Side-chain swaps in an antibody against a ClpX-type ZB domain

The surface this antibody Fv covers, on a ClpX-type ZB domain-containing protein from Planctomycetota, combines short strands, an exposed loop with acidic and hydrophobic side chains, and a helix with an acidic tail. Every structure and outcome here comes from computation, and none from experiment.

Target: MAPMQRNENGQVVISCDFCGTDWDQVRPMIEGHRGSVICLDCVKQAIADESAPPSQYSCTMCIRDQLPTKLKQWEPSPRPPAANPTAIICHDCLQQASQAFHRDNDVPWSKPQ

Starting antibody: VH: EVQLQESGPSLVKPSQTLSLTCSVTGDSINLGGLSWIRKFPGNKLEYMGYIFPEDLASYHPSLKSRISITRDTSKNQHYLQLSSVTTEDTATYYCANLSKGYWGEGTLVTVSA VL: DIVLTQSPATLSVTPGDSVSLSCRASQSIDNYLHWYQQKSHESPRLLIKYASESMSGIPSRFSGSGSGTDFTLSINSVETEDFGMYFCQQTKSLPLTFGGGTKLEIK

Backbone model:
């Protein structure tokens, strides 16, 4: 079971890796590899706050390892206690998620230029 | 845009297994989960469960012992099986993508001797 | 399970009237409340999500308000195509639950 998947009263609950908010089947979220999930609110914040990391890192969404510091990334700051404690999203995955939301006419958000 | 269509037998005898198919067409940017919901005579709606794209299913606790939700991604189909049916299971059955608010047309299943 | 109680069960109005439909939750669901319309022989149609966020293509005469336990769907100047059933749905806690519905009918 992926880190942000849990059983509550016999029901499976899925949560955003980056904020820990439970997926209510209505909130827009994007699935990555190995059951990872990022919600629209976290995508918005990540676009505003992504930066060059101080060292090589692993992306939660694409599971690539040892990513270079020139590839921008985002992690929540401060990290919510309910979130995946190691969640980081790389710029490439962030662009894919933001493009997916931007193309969705039912999501009231557009990708910044 | 997502389009959903339920199919299956309209009459099932008590103690048998009700089996329904939901055919999915179109694009979805969300988690891709699909929910099954039924509407009883008298307009009562009941959430039955959903399936997460990695074939992880979550069920209403009252149905857990006799419900199965599965899918075949190569056919873009989702399946509902409800075993040991009684006349109380007579309802219109819907598959739905709740994030988009798209529901299938629904299929009436009557459980009768 | 979270119980959603809708009132009135039936609301009879003349086109042009303005109406309010109520949904009350048995415990706080924050803003995790959504409104559906279902006309005869049709599938449910999502009107409002998260208490007040109108879906694309929904006429501006529909609006939602409320948070916590008390929610309202307002229809300003009801039109003939608005008659049908209205359901609220909560997604705060599993299992997801629906209200019993309000039937909006012509007087």
């Amino acid at each position: 079971m992926a880190p942000m998947q849990r059983n509550e009263n016999g029901q499976v609950v899925i949560s955003c890796d980056f904020c820990g908010t439970d997926w209510d089947q209505v909130r827009p979220m994007i699935e990555g590899h190995r059951g990872s999930v990022i919600c629209l609110d976290c995508v918005k914040q990540a676009i505003a706050d992504e930066s060059a990391p101080p060292s090589q890192y692993s992306c939660t969404m694409c599971i690539r390892d040892q990513l270079p510091t020139k590839l921008k990334q985002w992690e929540p700051s401060p990290r919510p206690p309910a979130a995946n404690p190691t969640a980081i999203i790389c710029h490439d995955c962030l662009q894919q998620a933001s493009q997916a939301f931007h193309r969705d006419n039912d999501v009231p958000w557009s990708k910044p230029q | 845009e997502v389009q959903l269509q339920e199919s299956g037998p309209s009459l099932v005898k008590p103690s048998q297994t009700l089996s329904l198919t939901c055919s999915v067409t179109g694009d979805s940017i969300n988690l891709g989960g699909l929910s099954w919901i039924r509407k009883f005579p008298g307009n009562k709606l009941e959430y039955m469960g959903y399936i997460f794209p990695e074939d992880l299913a979550s069920y209403h606790p009252s149905l857990k012992s006799r419900i199965s939700i599965t899918r075949d991604t190569s056919k873009n189909q989702h399946y509902l099986q409800l075993s040991s049916v009684t006349t109380e299971d007579t309802a219109t059955y819907y598959c739905a993508n709740l994030s988009k608010g798209y529901w299938g047309e629904g299929t009436l299943v009557t459980v009768s001797a | 399970d979270i119980v959603l109680t809708q009132s009135p069960a039936t609301l009879s109005v003349t086109p042009g009237d303005s109406v309010s439909l109520s949904c009350r939750a048995s415990q706080s669901i924050d803003n995790y409340l959504h409104w559906y319309q279902q006309k005869s022989h049709e599938s449910p149609r999502l009107l409002i999500k998260y208490a007040s966020e109108s879906m694309s293509g929904i006429p501006s005469r529909f609006s939602g308000s409320g948070s916590g336990t008390d929610f309202t769907l307002s229809i300003n100047s009801v039109e003939t195509e608005d008659f049908g059933m209205y359901f609220c749905q909560q997604t705060k806690s599993l299992p997801l639950t629906f209200g019993g519905g309000t039937k909006l009918e012509i007087k």

Numbering is sequential along each chain. Antibody residues are marked heavy-chain or light-chain, and unmarked residues are the target's. Each mutant is built on and compared with the parent, the best design up to that point.

We begin with light-chain Tyr50Asn + Thr91Pro. Both original residues hydrogen-bond to Asp24, and the tyrosine also contacts Val26 and Arg27. Predicted binding drops sharply, and the antibody cannot be placed reliably. Losing a ring and two hydroxyls around one aspartate is a plausible cause.

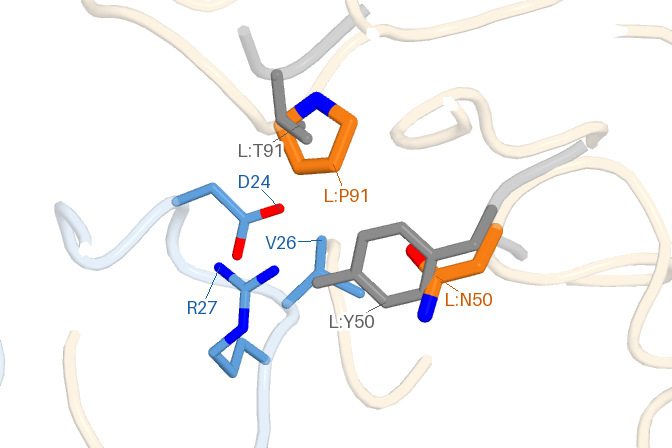
Light-chain Tyr50Asn + Thr91Pro laid onto the parent's pose by Asp24, Val26 and Arg27, with old side chains gray, new ones orange and target residues blue. Only one of the repeated predictions is pictured each time, with dashes for its possible hydrogen bonds; some don't hold up in repeat predictions, and the text doesn't count them.

In heavy-chain Ser35His + light-chain Leu94Asn, the serine hydrogen-bonds to Gln25 and the leucine rests against Gln11. The modelled interaction is weaker than the parent's. Both contacts survive and histidine reaches Trp23, but heavy-chain Leu98 loses Gln25 and heavy-chain Tyr102 its bond to Asp106. The imidazole may crowd its neighbours.

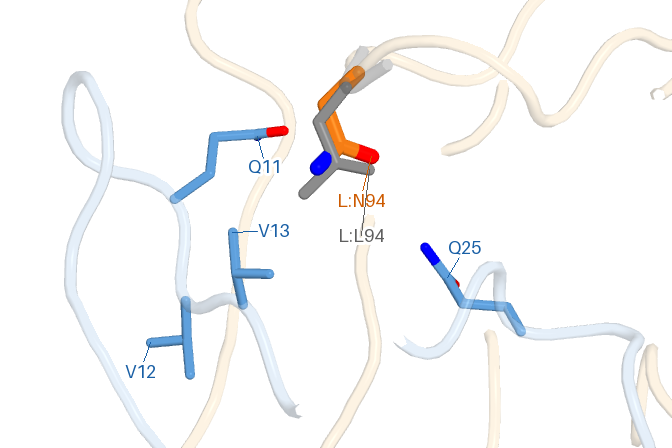
Light-chain Leu94Asn near Gln11, Val12 and Gln25.

Light-chain Ser56Asn + Leu96Met replaces residues that only graze the target, at Asn105 and Asp106 and at Asp24 and Gln25 respectively. This mutant is predicted to bind about equally well. Asparagine bonds to the Asn105 backbone and methionine meets Gln25, but losses elsewhere may offset them.

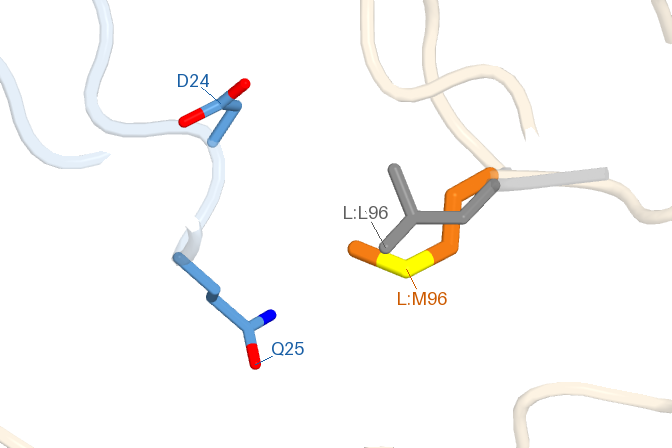
Light-chain Leu96Met beside Asp24 and Gln25.

In heavy-chain Ile29Ser + Ser58Asn, the isoleucine lies against Ala100 and Asp104, and the serine bonds to the Val12 backbone. Computed affinity seems about the same. Asparagine keeps that bond and adds Gln11, while the new serine makes little contact, suggesting the isoleucine is dispensable.

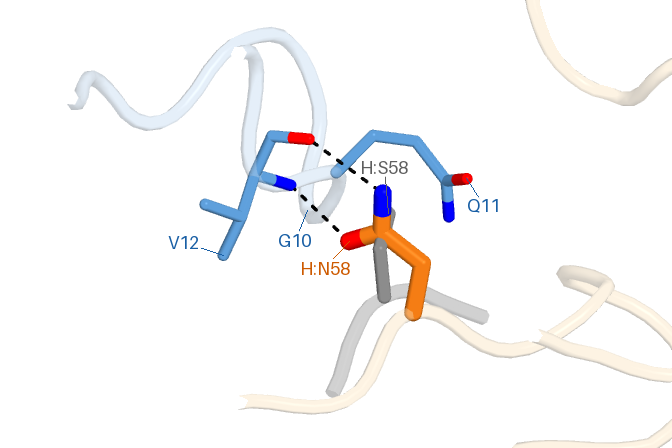
Heavy-chain Ser58Asn alongside Gly10, Gln11 and Val12.

Heavy-chain Pro53Tyr + Leu98Ser alters residues touching Glu31 and Gln25 respectively. The predicted consequence for complex formation is a loss. Both contacts persist and the tyrosine's backbone bonds to Glu31, but heavy-chain Glu54 loses its bond to Gly35. Removing proline may loosen CDR-H2, though either swap could be responsible.

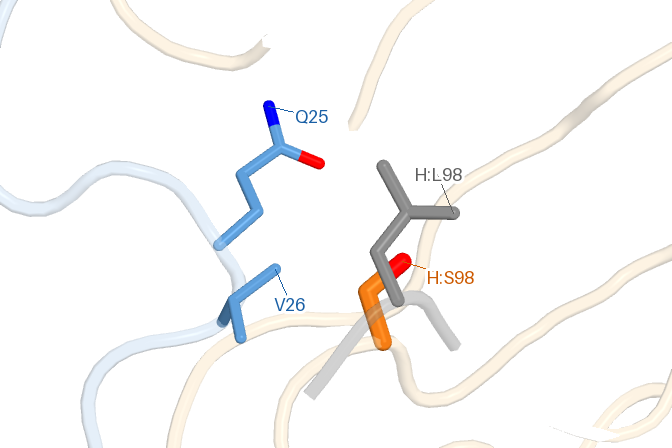
Heavy-chain Leu98Ser beside Gln25 and Val26.

Heavy-chain Ser58Glu + light-chain Ser56Arg revisits the serines that bond to Val12 and brush Asn105 and Asp106. Predicted binding goes up, and this becomes the parent. Glutamate lies along Gln11 and Val12, arginine bonds to the Asn105 backbone, and heavy-chain Gly32 gains a backbone bond with Met29. Asparagines at these positions reached the same residues without benefit, so charge may matter, perhaps arginine's near the acidic tail.

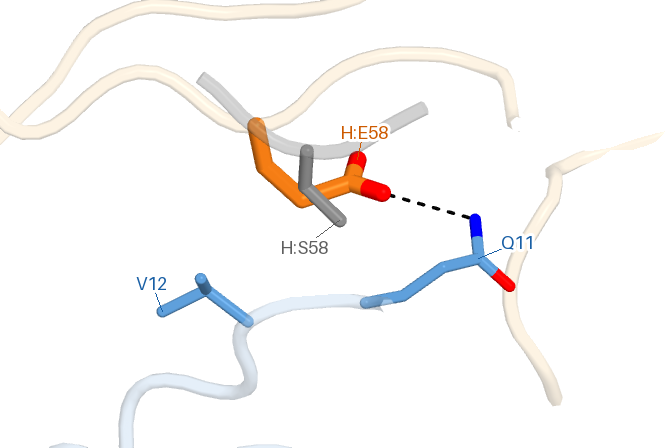
Heavy-chain Ser58Glu against Gln11 and Val12.

Heavy-chain Glu54Asp shortens a residue that bonds through its backbone to Glu31 and also to the backbones of Arg34 and Gly35. The modelled interaction is weaker than the parent's. Those bonds vanish, and the carboxylate sits close to Glu31. Glutamate's extra methylene apparently lets it reach the loop while keeping like charges apart.

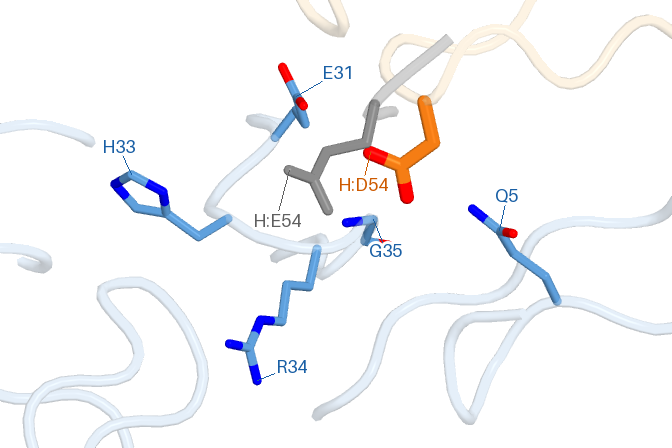
Heavy-chain Glu54Asp near Glu31, Arg34 and Gly35.

In heavy-chain Leu31Val + Ser35Ile, the leucine touches Ile30, Phe101 and Asp104, and the serine bonds to Gln25. The mutant is predicted to bind better and becomes the parent. Valine sits against Ile30 and Ala100, isoleucine against Gln25, and heavy-chain Phe52 gains Met29. Closer nonpolar fit may outweigh the lost hydrogen bonds to Gln25, but neither swap can be credited alone.

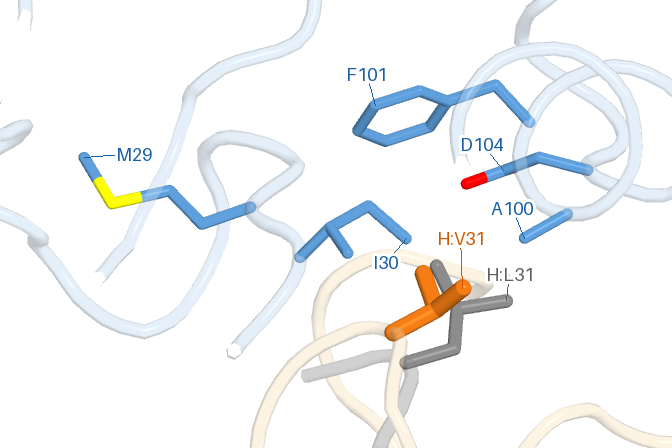
Heavy-chain Leu31Val near Ile30, Ala100, Phe101 and Asp104.

In heavy-chain Leu56Phe + light-chain Tyr32Asp, the leucine covers Gln5, Val12 and Ile14, and the tyrosine lies against Asp24. Computed affinity seems far lower. Phenylalanine keeps the leucine's partners, whereas the new aspartate faces Asp24, making repulsion the likelier culprit.

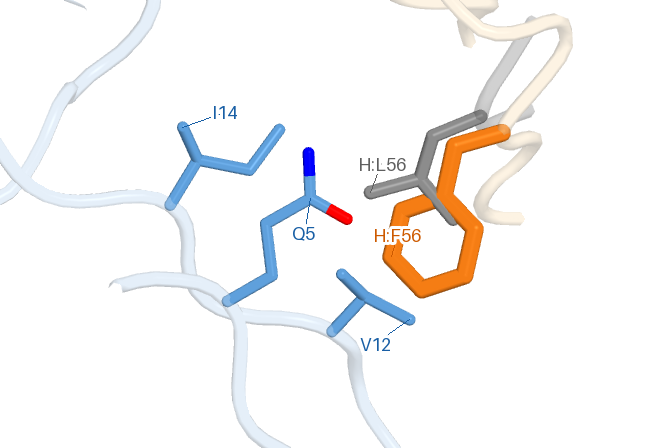
Heavy-chain Leu56Phe against Gln5, Val12 and Ile14.

Heavy-chain Ser99Leu changes a CDR-H3 residue that bonds to the Val26 backbone. The predicted result is a large loss, with no dependable binding arrangement. Leucine has no hydroxyl and is probably too bulky so near the target's main chain.

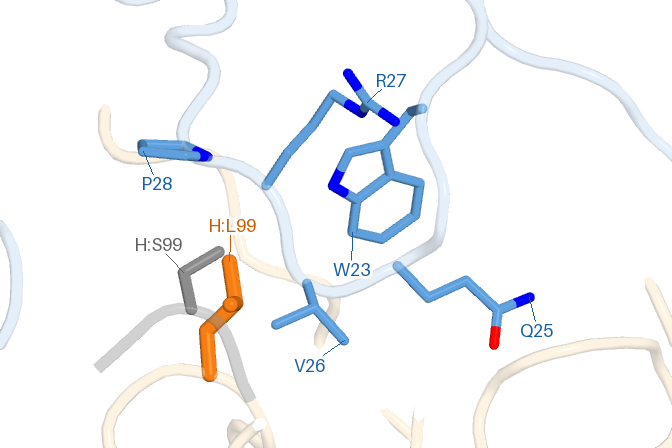
Heavy-chain Ser99Leu beside the loop containing Gln25, Val26 and Arg27.

In heavy-chain Gly32Asp + light-chain Leu94Phe, the glycine pairs backbone to backbone with Met29 and the leucine touches Gln11. Predicted binding falls steeply, and the docking becomes uncertain. A side chain could obstruct the glycine's close approach, although the phenylalanine may contribute.

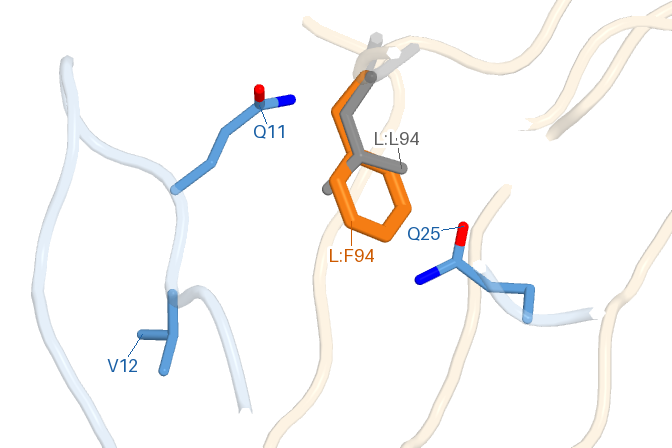
Light-chain Leu94Phe laid onto the parent's pose near Gln11, Val12 and Gln25.

Heavy-chain Val31Lys replaces the valine against Ile30 and Ala100. The modelled interaction is far weaker than the parent's. Lysine finds no stable partner, heavy-chain Ile29 moves onto the patch, and the backbone bonds to Met29 and Glu31 go. A greasy site that accepts leucine or valine presumably cannot bury a charge.

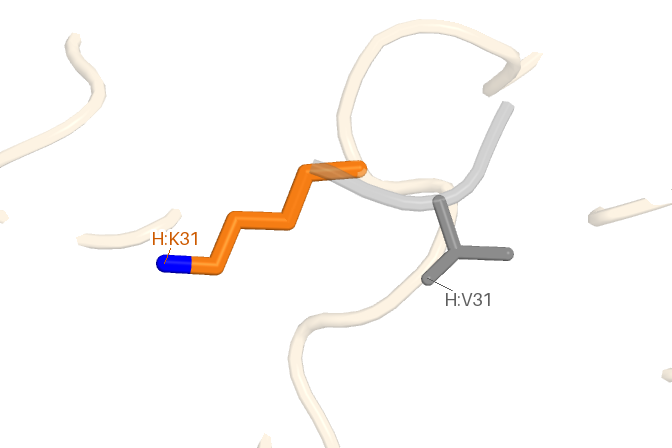
Heavy-chain Val31Lys, with the old binder laid onto the new pose and no target residue near enough to draw.

Heavy-chain Gly32Ile + Leu56Arg alters the glycine paired with Met29 and the leucine over Gln5, Val12 and Ile14. The mutant is predicted to bind far worse, and no convincing complex emerges. The glycine's site may have no room for any side chain, or arginine may suit the leucine's nonpolar partners poorly.

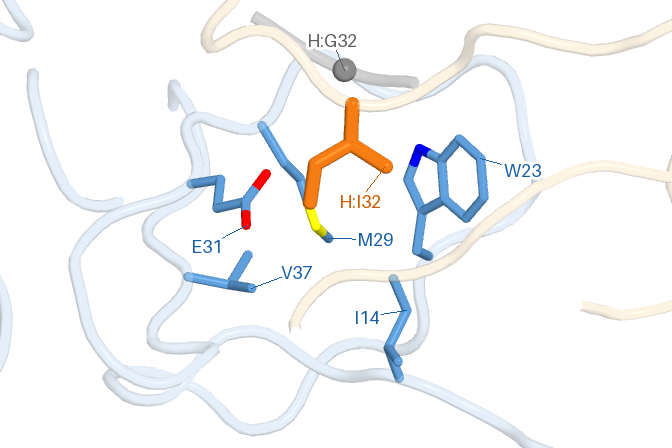
Heavy-chain Gly32Ile near Trp23, Met29, Glu31 and Val37.

In heavy-chain Gly33Asp + light-chain Leu94Ile, the glycine just skims Trp23 and the leucine contacts Gln11. Computed affinity seems far lower, with the antibody's position unresolved. Isoleucine is the more conservative swap, so I suspect the charge and bulk added beside the tryptophan.

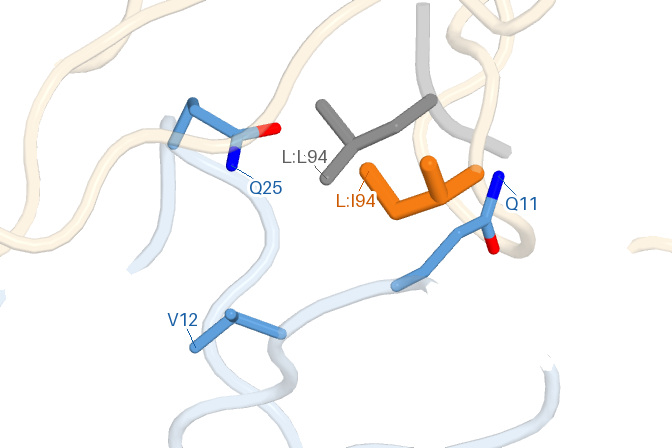
Light-chain Leu94Ile near Gln11, Val12 and Gln25.

Heavy-chain Gly33Trp + Pro53Asn changes that same glycine and the proline, which now nestles among Ile14, Glu31, Gly35 and Val37. The predicted consequence is a large loss. The antibody docks differently, with tryptophan at Gln45 and Pro80 and asparagine bonded to Thr21. Probably the original arrangement cannot accommodate the indole, spare the proline, or both.

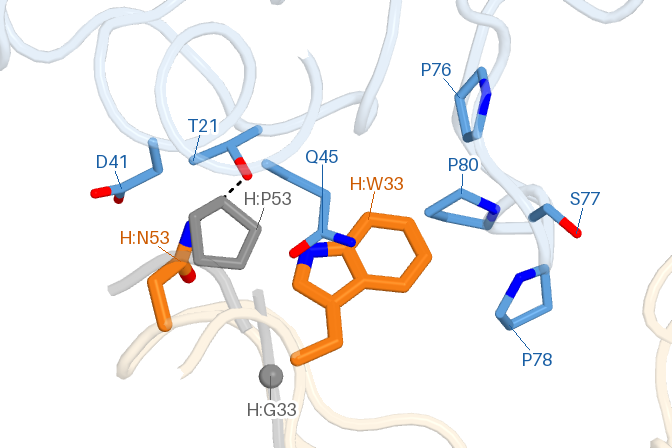
Heavy-chain Gly33Trp + Pro53Asn near Thr21, Gln45 and Pro80, with the old binder laid onto the new pose.

Light-chain Thr91Ser trims a residue that in this parent touches Asp24 and Val26 without a hydrogen bond. Predicted binding goes up, and the swap is kept. Serine bonds to Asp24, as threonine did at the start, and heavy-chain Ser99 gains a bond to the Arg27 backbone. Dropping the methyl probably frees the hydroxyl to face the aspartate.

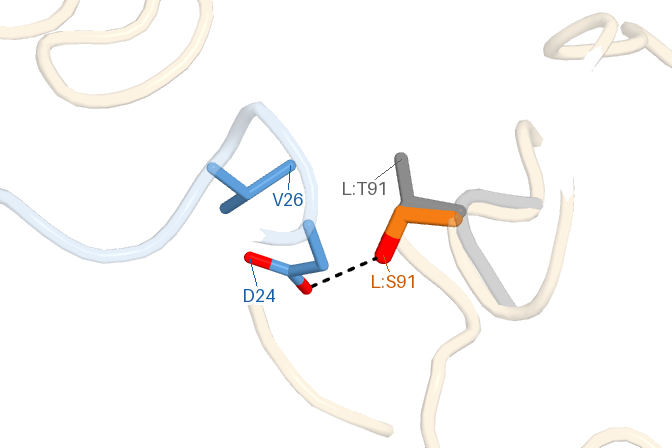
Light-chain Thr91Ser beside Asp24 and Val26.

That mutant is the best overall, predicted to bind far better than the starting antibody, with a confidently modelled interface. It carries heavy-chain Leu31Val + Ser35Ile + Ser58Glu and light-chain Ser56Arg + Thr91Ser.

Final antibody: VH: EVQLQESGPSLVKPSQTLSLTCSVTGDSINVGGLIWIRKFPGNKLEYMGYIFPEDLAEYHPSLKSRISITRDTSKNQHYLQLSSVTTEDTATYYCANLSKGYWGEGTLVTVSA VL: DIVLTQSPATLSVTPGDSVSLSCRASQSIDNYLHWYQQKSHESPRLLIKYASESMRGIPSRFSGSGSGTDFTLSINSVETEDFGMYFCQQSKSLPLTFGGGTKLEIK

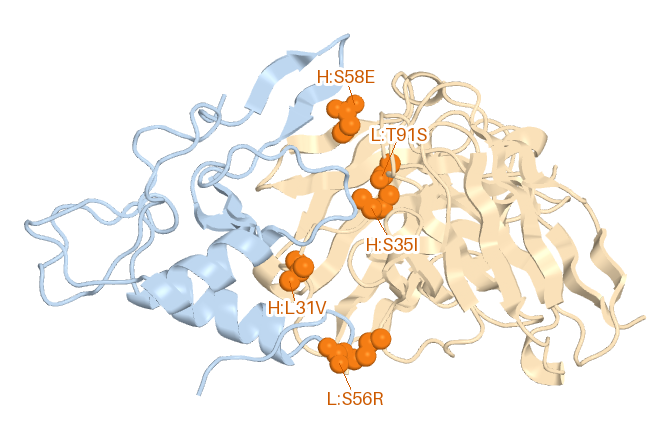
The final complex, with the target pale blue, the binder pale orange and side chains differing from the start as orange spheres.

The predictions favor hydroxyls around the loop from Asp24 to Arg27, supplied by light-chain Tyr50 and Ser91 and heavy-chain Ser99, with light-chain Tyr32 flanking the aspartate. They favor aliphatic side chains at heavy-chain 31 against Ile30 and heavy-chain 35 against Gln25, and nonpolar cover from heavy-chain Phe52, Pro53 and Leu56 across Val12, Ile14 and Val37. Heavy-chain 54 needs glutamate's reach to the Arg34 and Gly35 backbone, while heavy-chain Lys100 and Tyr102 meet Asp104 and Asp106. Heavy-chain Glu58 and light-chain Arg56 are favored as a pair, though the arginine makes no clear contact in the final model.

They disfavor acids close to Asp24 or Glu31, lysine at heavy-chain 31 and bulk at heavy-chain 99. The heavy-chain glycines at 32 and 33 also look best left alone, although each was only ever changed alongside another swap.